An antibody Fv against an Aquimarina phosphopantetheinyl transferase

A loop proline sat at the heart of this site, with side chains from both antibody chains gathered around its ring. It belonged to the target, a 4'-phosphopantetheinyl transferase domain-containing protein from Aquimarina. Every effect described here rests on calculation, with structures and outcomes computed rather than measured.

Target sequence: MIGNDIVDLELAKKQSNWQRKGWLQKIFTETEQQLILDSCKPELQVWKFWSMKEACYKAHQRCLAHSPRYNPLSFECALNGLISIQGEQYRSIVESTGQYVYSVAKKIPLPYTSKIFDTKVDLKVKLSEFVTMSSNNISSVHITKDQNNIPQLLVNAKTMKYPFSFTNHGKYAAFAITI

Starting Fv: VH: QVQLVQSGAEVKKPGSSVKVSCKASGGSISDYVFGWVRQAPGQGLEWVGSVIPAYDLTNYARKFQGRVTITADKSSNIAYMELTSLRFEDTAVYYCARFEVDERGPNTKVSGLSMRVWGQGTTVTVSS VL: QSALTQPPSASGSPGQSVTISCTGTYNNDDYNYFVSWYQQHAGKVPKLMIFEDDYRASGVPDRFSGSKSGNTASLTVSGLQAEDEADYYCSSSVNSPSYQVFGGGTKLTVL

In silico complex, binder last:
């Protein structure tokens, strides 16, 4: 499965005081805290690890038959993008700019496409347009939820097994899909 | 470390079908994209299609759509390509390959694929 | 689909440099698809030489280099040696990473 997360850095600065006493300890392991504080840009490193954990959680919950509770302390992030959770390992790819941090997490090496939008968009529409462009035999694409509230694609009225994920924060929205 | 060993050469009549196998060793096929590339005598490389065994997702080159079926048996670690309604021009060497996902450089939003590990090839001859 | 266009042949003398082009639609407003390069000696299995536009595969000599500018990818072989005589193929994606195409191939002759 695939998961993604985007952090609008300007909005994150308004929403969170990451230097408040106890804040880092609620979210990050001792090792992660040390890596954040040793970084030349500690605030950026906070949001890199944050987005990695959120993306990995989405990928992890989609691999399970149930939705585990999100506990960010259970996810151990490394600077090289590796994420460990309950004996499982995920690989993440992280992009940072002066404006956002974006992470994609996967358990196995799968091909994928992401698209980031810097305006409010309907991600279901945008993903449907992308899937239609990626194949010559598609006449309809719908996104619905299964009985466990997990998003799924209907392609020509049939459920397809394409792993995908949506994220938005602030002015940014993005999808990631294995296609 | 990883090796791909393909089934032996085949001689087939027009209108029949062929199923080529590709056994992987040194790793599970569930973790990768597997694909098929063919080469007719004196011709270039031609992508036939691929499978993502973990999700049972296939992609076929447009000219093979409807005649090719690519499958994977995860328990035996074998990928297969079946080509039906064989024609004289289907005479070729058929290679299986394991893809690696390329995710570096300035294009972080779109992955690539490269064929790092190749099977030895299977010659399929279509003659009457 | 748009083919990747390669010259059918290229040549050079030992010690010279040769560049093989591969033209396609790699770059658009949304995506910039990677190009890979394969070497195939007569009767042999293809071998990956370059991936991700300009990264050498393990064991490939430094005289092989890749680049991409706009919609043209290039494989450069410097310091040509006799064993470089082979067919060279580029590959890339069309519309999605999972759909691959090859160029027509370039026969490199070392004079």
């Amino acid at each position: 499965m695939i998961g993604n997360d985007i952090v609008d850095l300007e909005l994150a600065k308004k929403q969170s005081n990451w230097q408040r006493k106890g804040w880092l300890q609620k979210i990050f392991t001792e090792t992660e805290q040390q890596l954040i504080l040793d970084s030349c840009k500690p605030e950026l490193q906070v949001w890199k690890f944050w987005s990695m954990k959120e993306a990995c959680y989405k990928a992890h919950q989609r691999c399970l038959a149930h939705s585990p509770r999100y506990n960010p302390l259970s996810f151990e992030c490394a600077l090289n993008g590796l994420i460990s959770i309950q004996g499982e390992q995920y690989r993440s790819i992280v992009e940072s700019t002066g404006q956002y941090v974006y992470s994609v997490a996967k358990k196995i090496p799968l091909p994928y496409t992401s698209k980031i939008f810097d305006t409010k968009v309907d991600l279901k529409v945008k993903l449907s347009e992308f899937v239609t462009m990626s194949s010559n035999n598609i006449s309809s694409v719908h996104i619905t939820k299964d009985q466990n509230n997990i998003p799924q694609l209907l392609v020509n009225a049939k459920t397809m097994k394409y792993p995908f994920s949506f994220t938005n924060h602030g002015k940014y929205a993005a999808f990631a899909i294995t296609i | 470390q990883v090796q791909l060993v393909q089934s032996g050469a085949e001689v087939k009549k027009p209108g029949s079908s062929v199923k080529v196998s590709c056994k992987a060793s040194g790793g599970s096929i569930s973790d990768y994209v597997f694909g098929w590339v063919r080469q007719a005598p004196g011709q270039g490389l031609e992508w036939v299609g691929s499978v993502i065994p973990a999700y049972d997702l296939t992609n076929y080159a447009r000219k093979f759509q409807g005649r090719v079926t690519i499958t994977a048996d995860k328990s035996s670690n074998i990928a297969y390509m079946e080509l039906t309604s064989l024609r004289f021009e289907d005479t070729a060497v058929y290679y299986c390959a394991r893809f690696e996902v390329d995710e570096r450089g300035p294009n972080t939003k779109v992955s690539g694929l490269s064929m790092r590990v190749w099977g030895q090839g299977t010659t399929v001859t279509v003659s009457s | 689909q748009s083919a990747l266009t390669q010259p059918p042949s290229a040549s050079g003398s030992p010690g010279q440099s040769v560049t093989i082009s591969c033209t396609g639609t790699y770059n658009n407003d949304d995506y910039n698809y990677f190009v890979s390069w394969y070497q195939q000696h007569a009767g042999k299995v293809p071998k990956l030489m370059i991936f991700e536009d300009d990264y050498r595969a393990s064991g490939v000599p430094d005289r092989f280099s890749g680049s991409k500018s706009g919609n043209t990818a290039s494989l450069t072989v410097s310091g040509l040696q006799a064993e470089d005589e082979a067919d060279y193929y580029c590959s890339s994606s069309v519309n999605s990473p999972s759909y691959q195409v090859f160029g027509g191939g370039t026969k490199l002759t070392v004079l």

Numbering is sequential along each chain. The proline was target Pro111, and the starting Fv served as the initial working design.

Step 1 made heavy-chain S30T and V33F, and scored far below the working design. No reliable pose emerged. Ser30 had only grazed target Ile108, whereas Val33 had rested against Pro111. A phenyl ring may have been too bulky there, though the swaps were not tested separately.

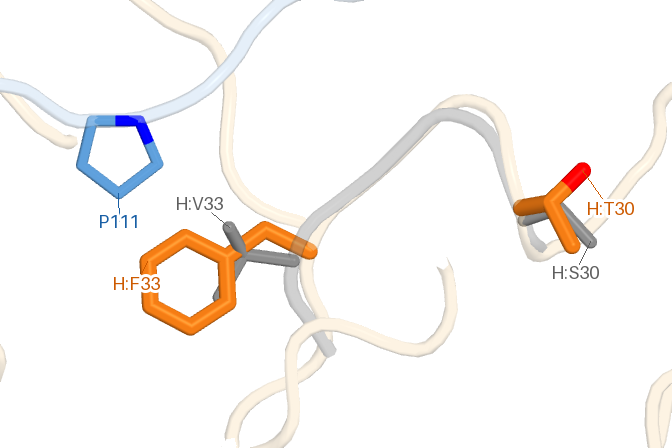
Heavy-chain V33F and S30T overlaid on the earlier pose near Pro111, with old side chains gray, new ones orange and target residues blue. The close-ups each come from a single predicted structure, whose polar contacts are dashed; the text goes by what most predictions agree on, which may be fewer bonds.

Step 2 combined heavy-chain K109D and V110S with light-chain S98R, and computed binding went down sharply. The complex could not be placed with confidence. Lys109 had formed a salt bridge with target Glu95, so aspartate would probably have turned attraction into repulsion. Val110 had made little contact, but Ser98 had hydrogen-bonded to the backbone of target Ile179, and arginine might have disturbed that.

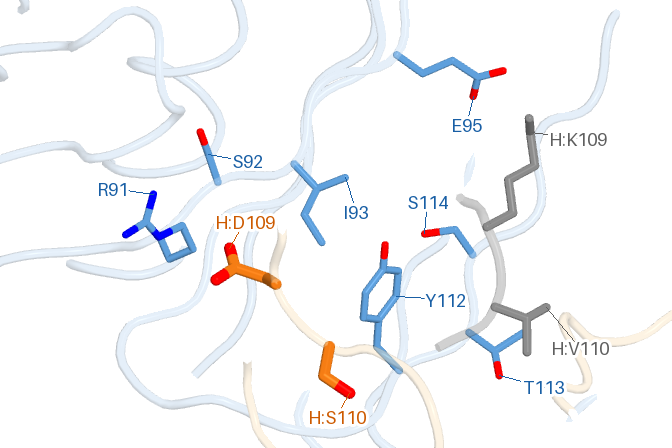
Heavy-chain K109D and V110S overlaid on the earlier pose near target Glu95, Tyr112 and Ser114.

In step 3, heavy-chain V101K and E103L were strongly disfavored by the calculation. Both lay in CDR-H3, where Val101 had covered target Pro109, Leu110 and Pro111, and Glu103 had paired with target Lys106. Without a dependable pose, the explanation remained an inference: the swaps put a charge on a nonpolar patch and removed one from a salt bridge.

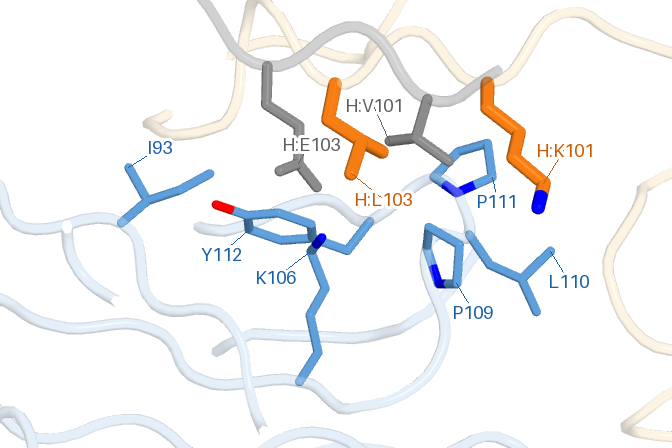
Heavy-chain V101K and E103L near target Lys106, Leu110 and Pro111.

Step 4 introduced heavy-chain I52L and V110L with light-chain S96N, and the modelled interface deteriorated badly. Ile52 had leaned on target Pro111 and Ser96 on target Ile179, while Val110 had been peripheral. Leucine branches differently from isoleucine and may have fitted less well, but no trustworthy pose was available to show it.

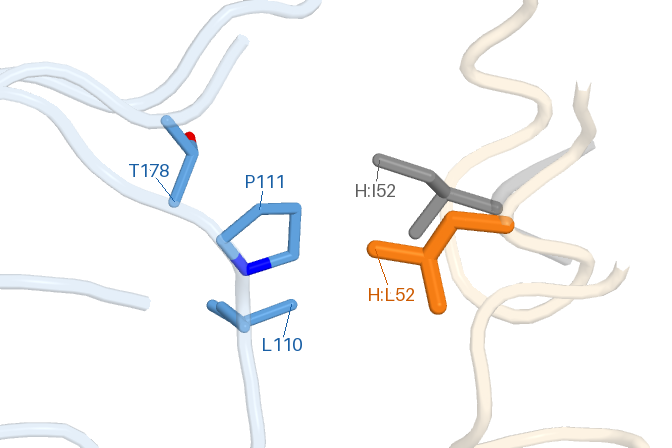
Heavy-chain I52L near target Leu110, Pro111 and Thr178.

Heavy-chain Y55W and light-chain P97S, in step 5, were predicted to impair binding greatly. The pose was again uncertain. Tyr55 had nestled among target Met1, Ile108, Leu110 and Pro163, hydrogen-bonding to the Met1 backbone, and Pro97 had lain against target Pro111 and Tyr112. Tryptophan is larger and lacks tyrosine's hydroxyl, while serine gives up proline's rigidity and nonpolar surface. Either could have mattered.

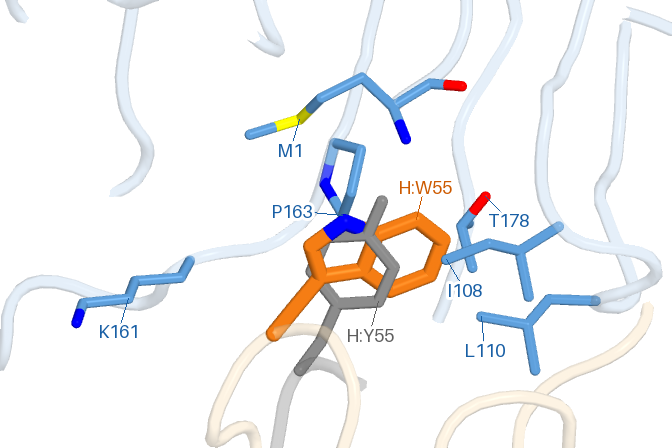
Heavy-chain Y55W among target Met1, Ile108, Leu110 and Pro163.

Step 6 made heavy-chain D31N, G105P and K109R, and computed binding went up. Arg109 kept lysine's salt bridge to target Glu95, its backbone hydrogen bond with Ser114 and its contact with Ile116, and added a hydrogen bond to target Tyr100. Arginine's broad guanidinium group can serve several partners at once. Neutral Asn31 settled against target Ile108, which aspartate had only brushed. Pro105 made no lasting contact but may have stiffened CDR-H3. Elsewhere, light-chain Tyr99 reached target Ser135. No swap could be credited alone, and all three entered the working design.

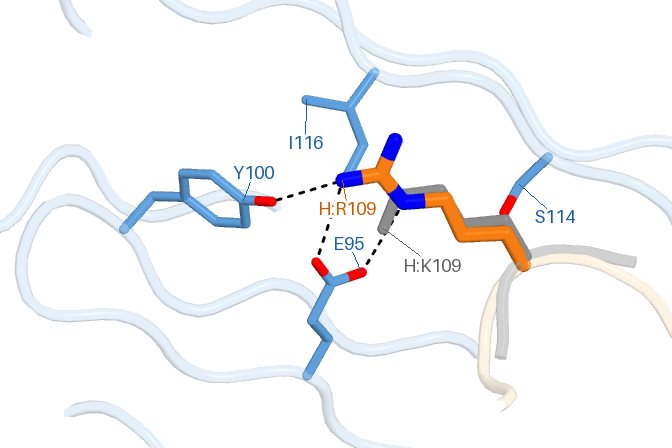
Heavy-chain K109R with target Glu95, Tyr100, Ser114 and Ile116.

With heavy-chain F99L and N107R, step 7 scored above the working design. Position 99 had no steady hold on the target before or after, and Arg107 merely grazed target Ile93. Heavy-chain Ile52 shifted from target Pro111 to Leu110, heavy-chain Val101 left Pro109, and light-chain Pro97 lost touch with Ile179. These contacts did not explain the gain, which may have come from a change in loop shape. Both swaps were carried forward.

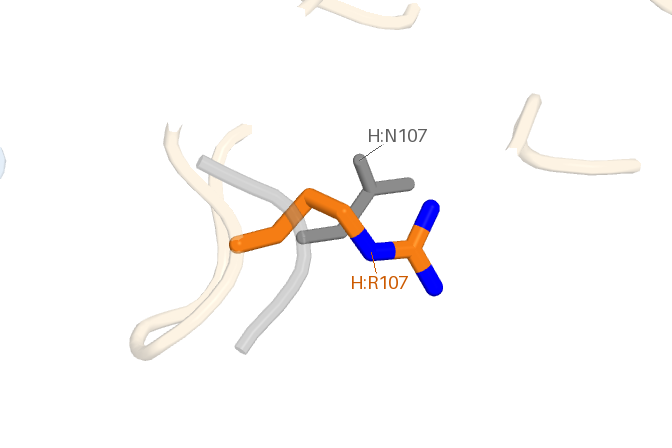
Heavy-chain N107R, with no target residue close enough to be drawn.

Step 8 paired heavy-chain N31D with light-chain P97L, and the calculation disfavored them heavily. The restored aspartate again only skimmed target Ile108 and Pro109. Leu97 reached beyond target Pro111 to Tyr112 and Thr113, but light-chain Ser96 lost Ile179 and heavy-chain Ile52 lost Leu110. Removing proline's backbone constraint may have unsettled CDR-L3, and a charge beside Ile108 may have added to the cost.

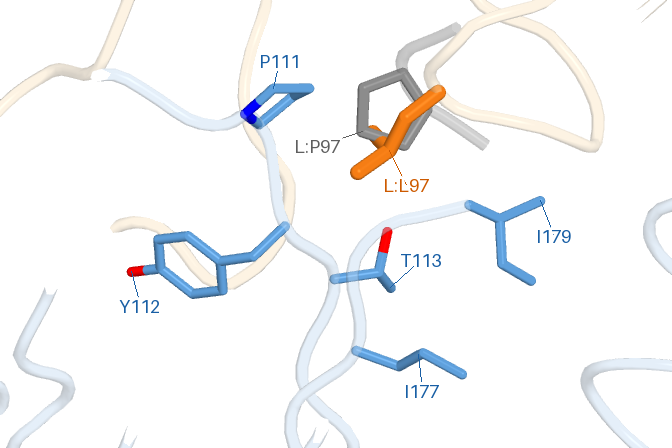
Light-chain P97L near target Pro111, Tyr112, Thr113 and Ile179.

For light-chain N32R and S96N, in step 9, computed binding fell steeply. Position 32 had no stable target contact in either form. Asn96 kept serine's contact with target Ile179 and gained a hydrogen bond to the Ser134 backbone. The contacts looked richer, so they did not account for the drop.

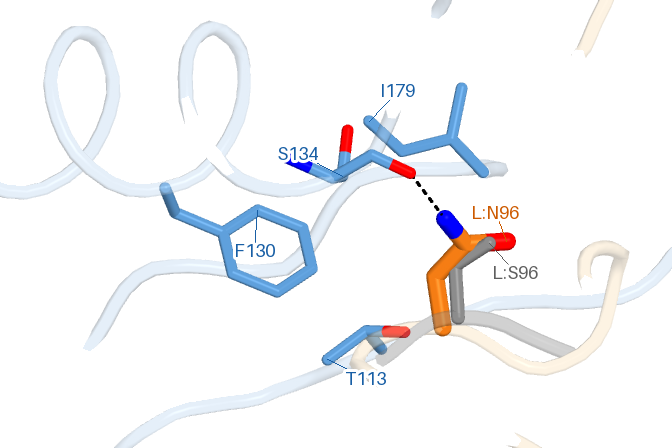
Light-chain S96N near target Ser134 and Ile179.

Step 10 tried light-chain N32R with S93Y and scored well below the working design. Neither position engaged the target before or after. New contacts elsewhere, including heavy-chain Tyr55 with target Thr178, offered no explanation. The larger side chains may have crowded the light-chain loops. Arg32 was common to this step and the previous one, which made it a suspect.

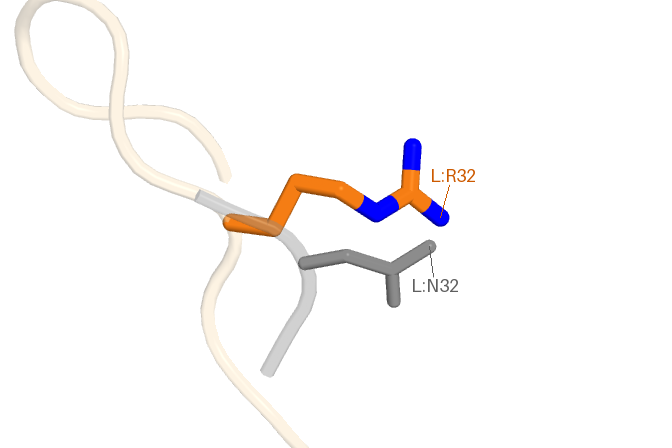
Light-chain N32R, with no target residue close enough to be drawn.

In step 11, heavy-chain R116D and light-chain P97L made the modelled interface much worse. No convincing pose remained. Arg116 had not been holding the target, so any effect of reversing its charge was probably indirect. Pro97 had rested on target Pro111, and its replacement again accompanied a large decline.

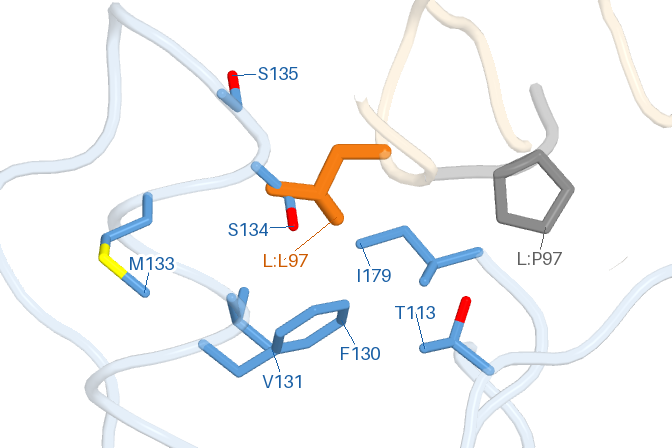
Light-chain P97L overlaid on the earlier pose near target Thr113, Ser134 and Ile179.

Step 12 made heavy-chain Y55H and L57F, and computed binding stayed about level. His55 gave up tyrosine's contacts with target Met1, Leu110 and Lys161, but kept Pro163, touched Tyr162 and hydrogen-bonded to Thr178. Phe57 left target Lys161, retained Tyr162 and spread onto Ser134, Ser135 and Ile179. CDR-H2 seemed to have traded one set of contacts for a comparable one. The working design was kept.

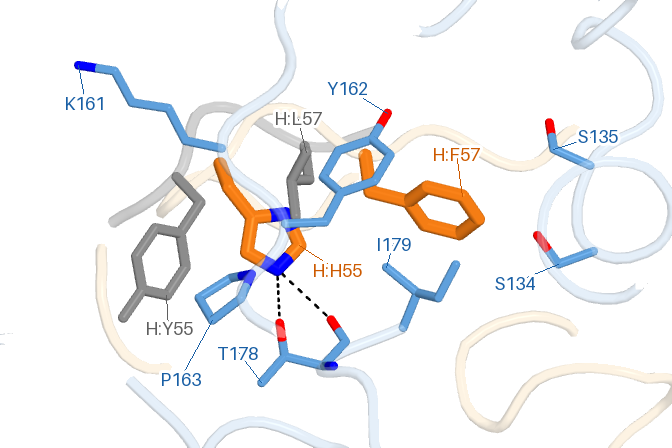
Heavy-chain Y55H and L57F near target Ser134, Tyr162, Pro163 and Thr178.

Heavy-chain Y55K and E103L followed in step 13 and were predicted to weaken binding severely. The pose could not be trusted. Lysine replaced the ring that had lain against target Leu110 and Pro163, and brought a positive charge near Lys161. Leucine, as in step 3, could not preserve the salt bridge to target Lys106. Both were plausible causes.

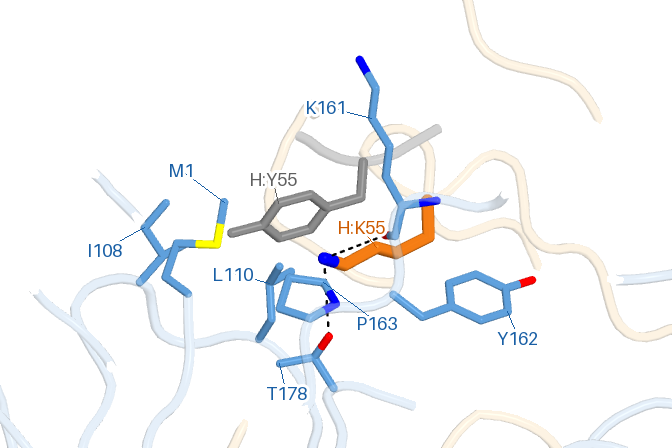
Heavy-chain Y55K near target Met1, Leu110, Lys161 and Pro163.

Step 14 combined heavy-chain N31D and E103D with light-chain N32R, and scored far lower than the working design. The shorter Asp103 still paired with target Lys106 and touched Ile93, but no longer reached Tyr112. Asp31 loosened the contact with target Ile108, and Arg32 again found no partner. Keeping the salt bridge was not enough, although both companion swaps had appeared in earlier declines, leaving E103D's share unclear.

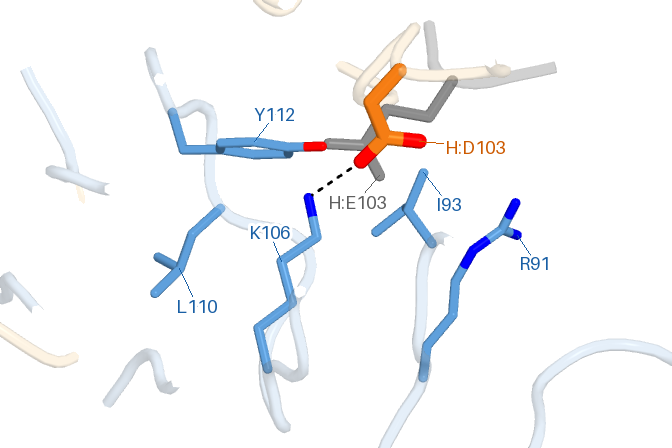
Heavy-chain E103D near target Ile93, Lys106 and Tyr112.

In step 15, heavy-chain T108E with light-chain S96N and P97L was disfavored by a wide margin. Thr108 had fitted against target Ile93, Val94 and Glu95, hydrogen-bonding to Glu95 and, through its backbone, to Tyr112. Glu108 only brushed Tyr112, plausibly pushed away by the like charge of Glu95. Asn96 traded target Ile179 for Ser134, and Leu97 spread over Tyr112, Thr113 and Ile179, but the combination gained nothing from that wider reach.

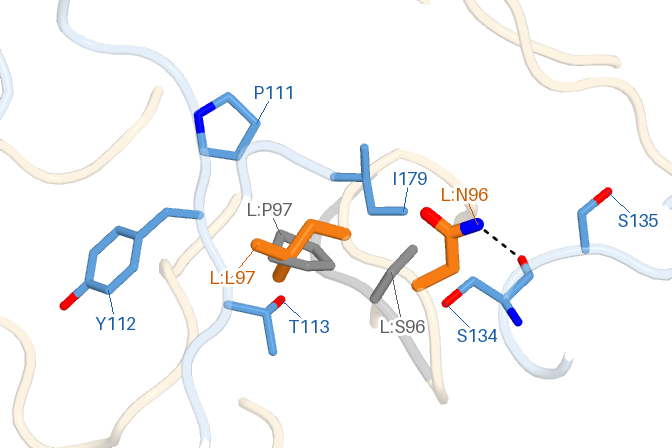
Light-chain P97L and S96N near target Pro111, Tyr112, Ser134 and Ile179.

The best design was the one from step 7, carrying heavy-chain D31N, F99L, G105P, N107R and K109R with an unchanged light chain. It scored far above the start, and its predicted interface was moderately confident.

Final Fv: VH: QVQLVQSGAEVKKPGSSVKVSCKASGGSISNYVFGWVRQAPGQGLEWVGSVIPAYDLTNYARKFQGRVTITADKSSNIAYMELTSLRFEDTAVYYCARLEVDERPPRTRVSGLSMRVWGQGTTVTVSS VL: QSALTQPPSASGSPGQSVTISCTGTYNNDDYNYFVSWYQQHAGKVPKLMIFEDDYRASGVPDRFSGSKSGNTASLTVSGLQAEDEADYYCSSSVNSPSYQVFGGGTKLTVL

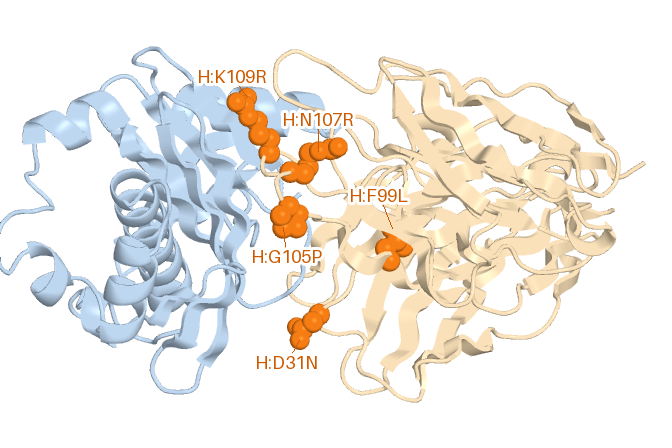
The whole final complex, with the target pale blue, the binder pale orange and side chains that differ from the start as orange spheres.

The predictions favored nonpolar side chains of modest size around target Leu110 and Pro111: heavy-chain Val33, Ile52, Val101 and Leu113, and light-chain Pro97. Along the neighboring target strands they favored heavy-chain Arg109 for Glu95 and Tyr100, the small, polar Thr108 beside Glu95, and Glu103 for Lys106. Backbone hydrogen bonds from CDR-H3 to target Tyr112 and Ser114 completed this edge, and light-chain Asp30 paired with target Lys115. Neutral heavy-chain Asn31 suited target Ile108, and a ring at heavy-chain 55 suited Pro163, whether tyrosine or histidine accompanied by Phe57.

The calculations argued against acids at heavy-chain 31, 108 or 109, lysine at heavy-chain 55 or 101, added bulk at heavy-chain 33, and loss of heavy-chain Glu103. They also disfavored every variant with light-chain Arg32 or Asn96, or without light-chain Pro97. Because swaps always came in groups, these preferences describe combinations more securely than single residues.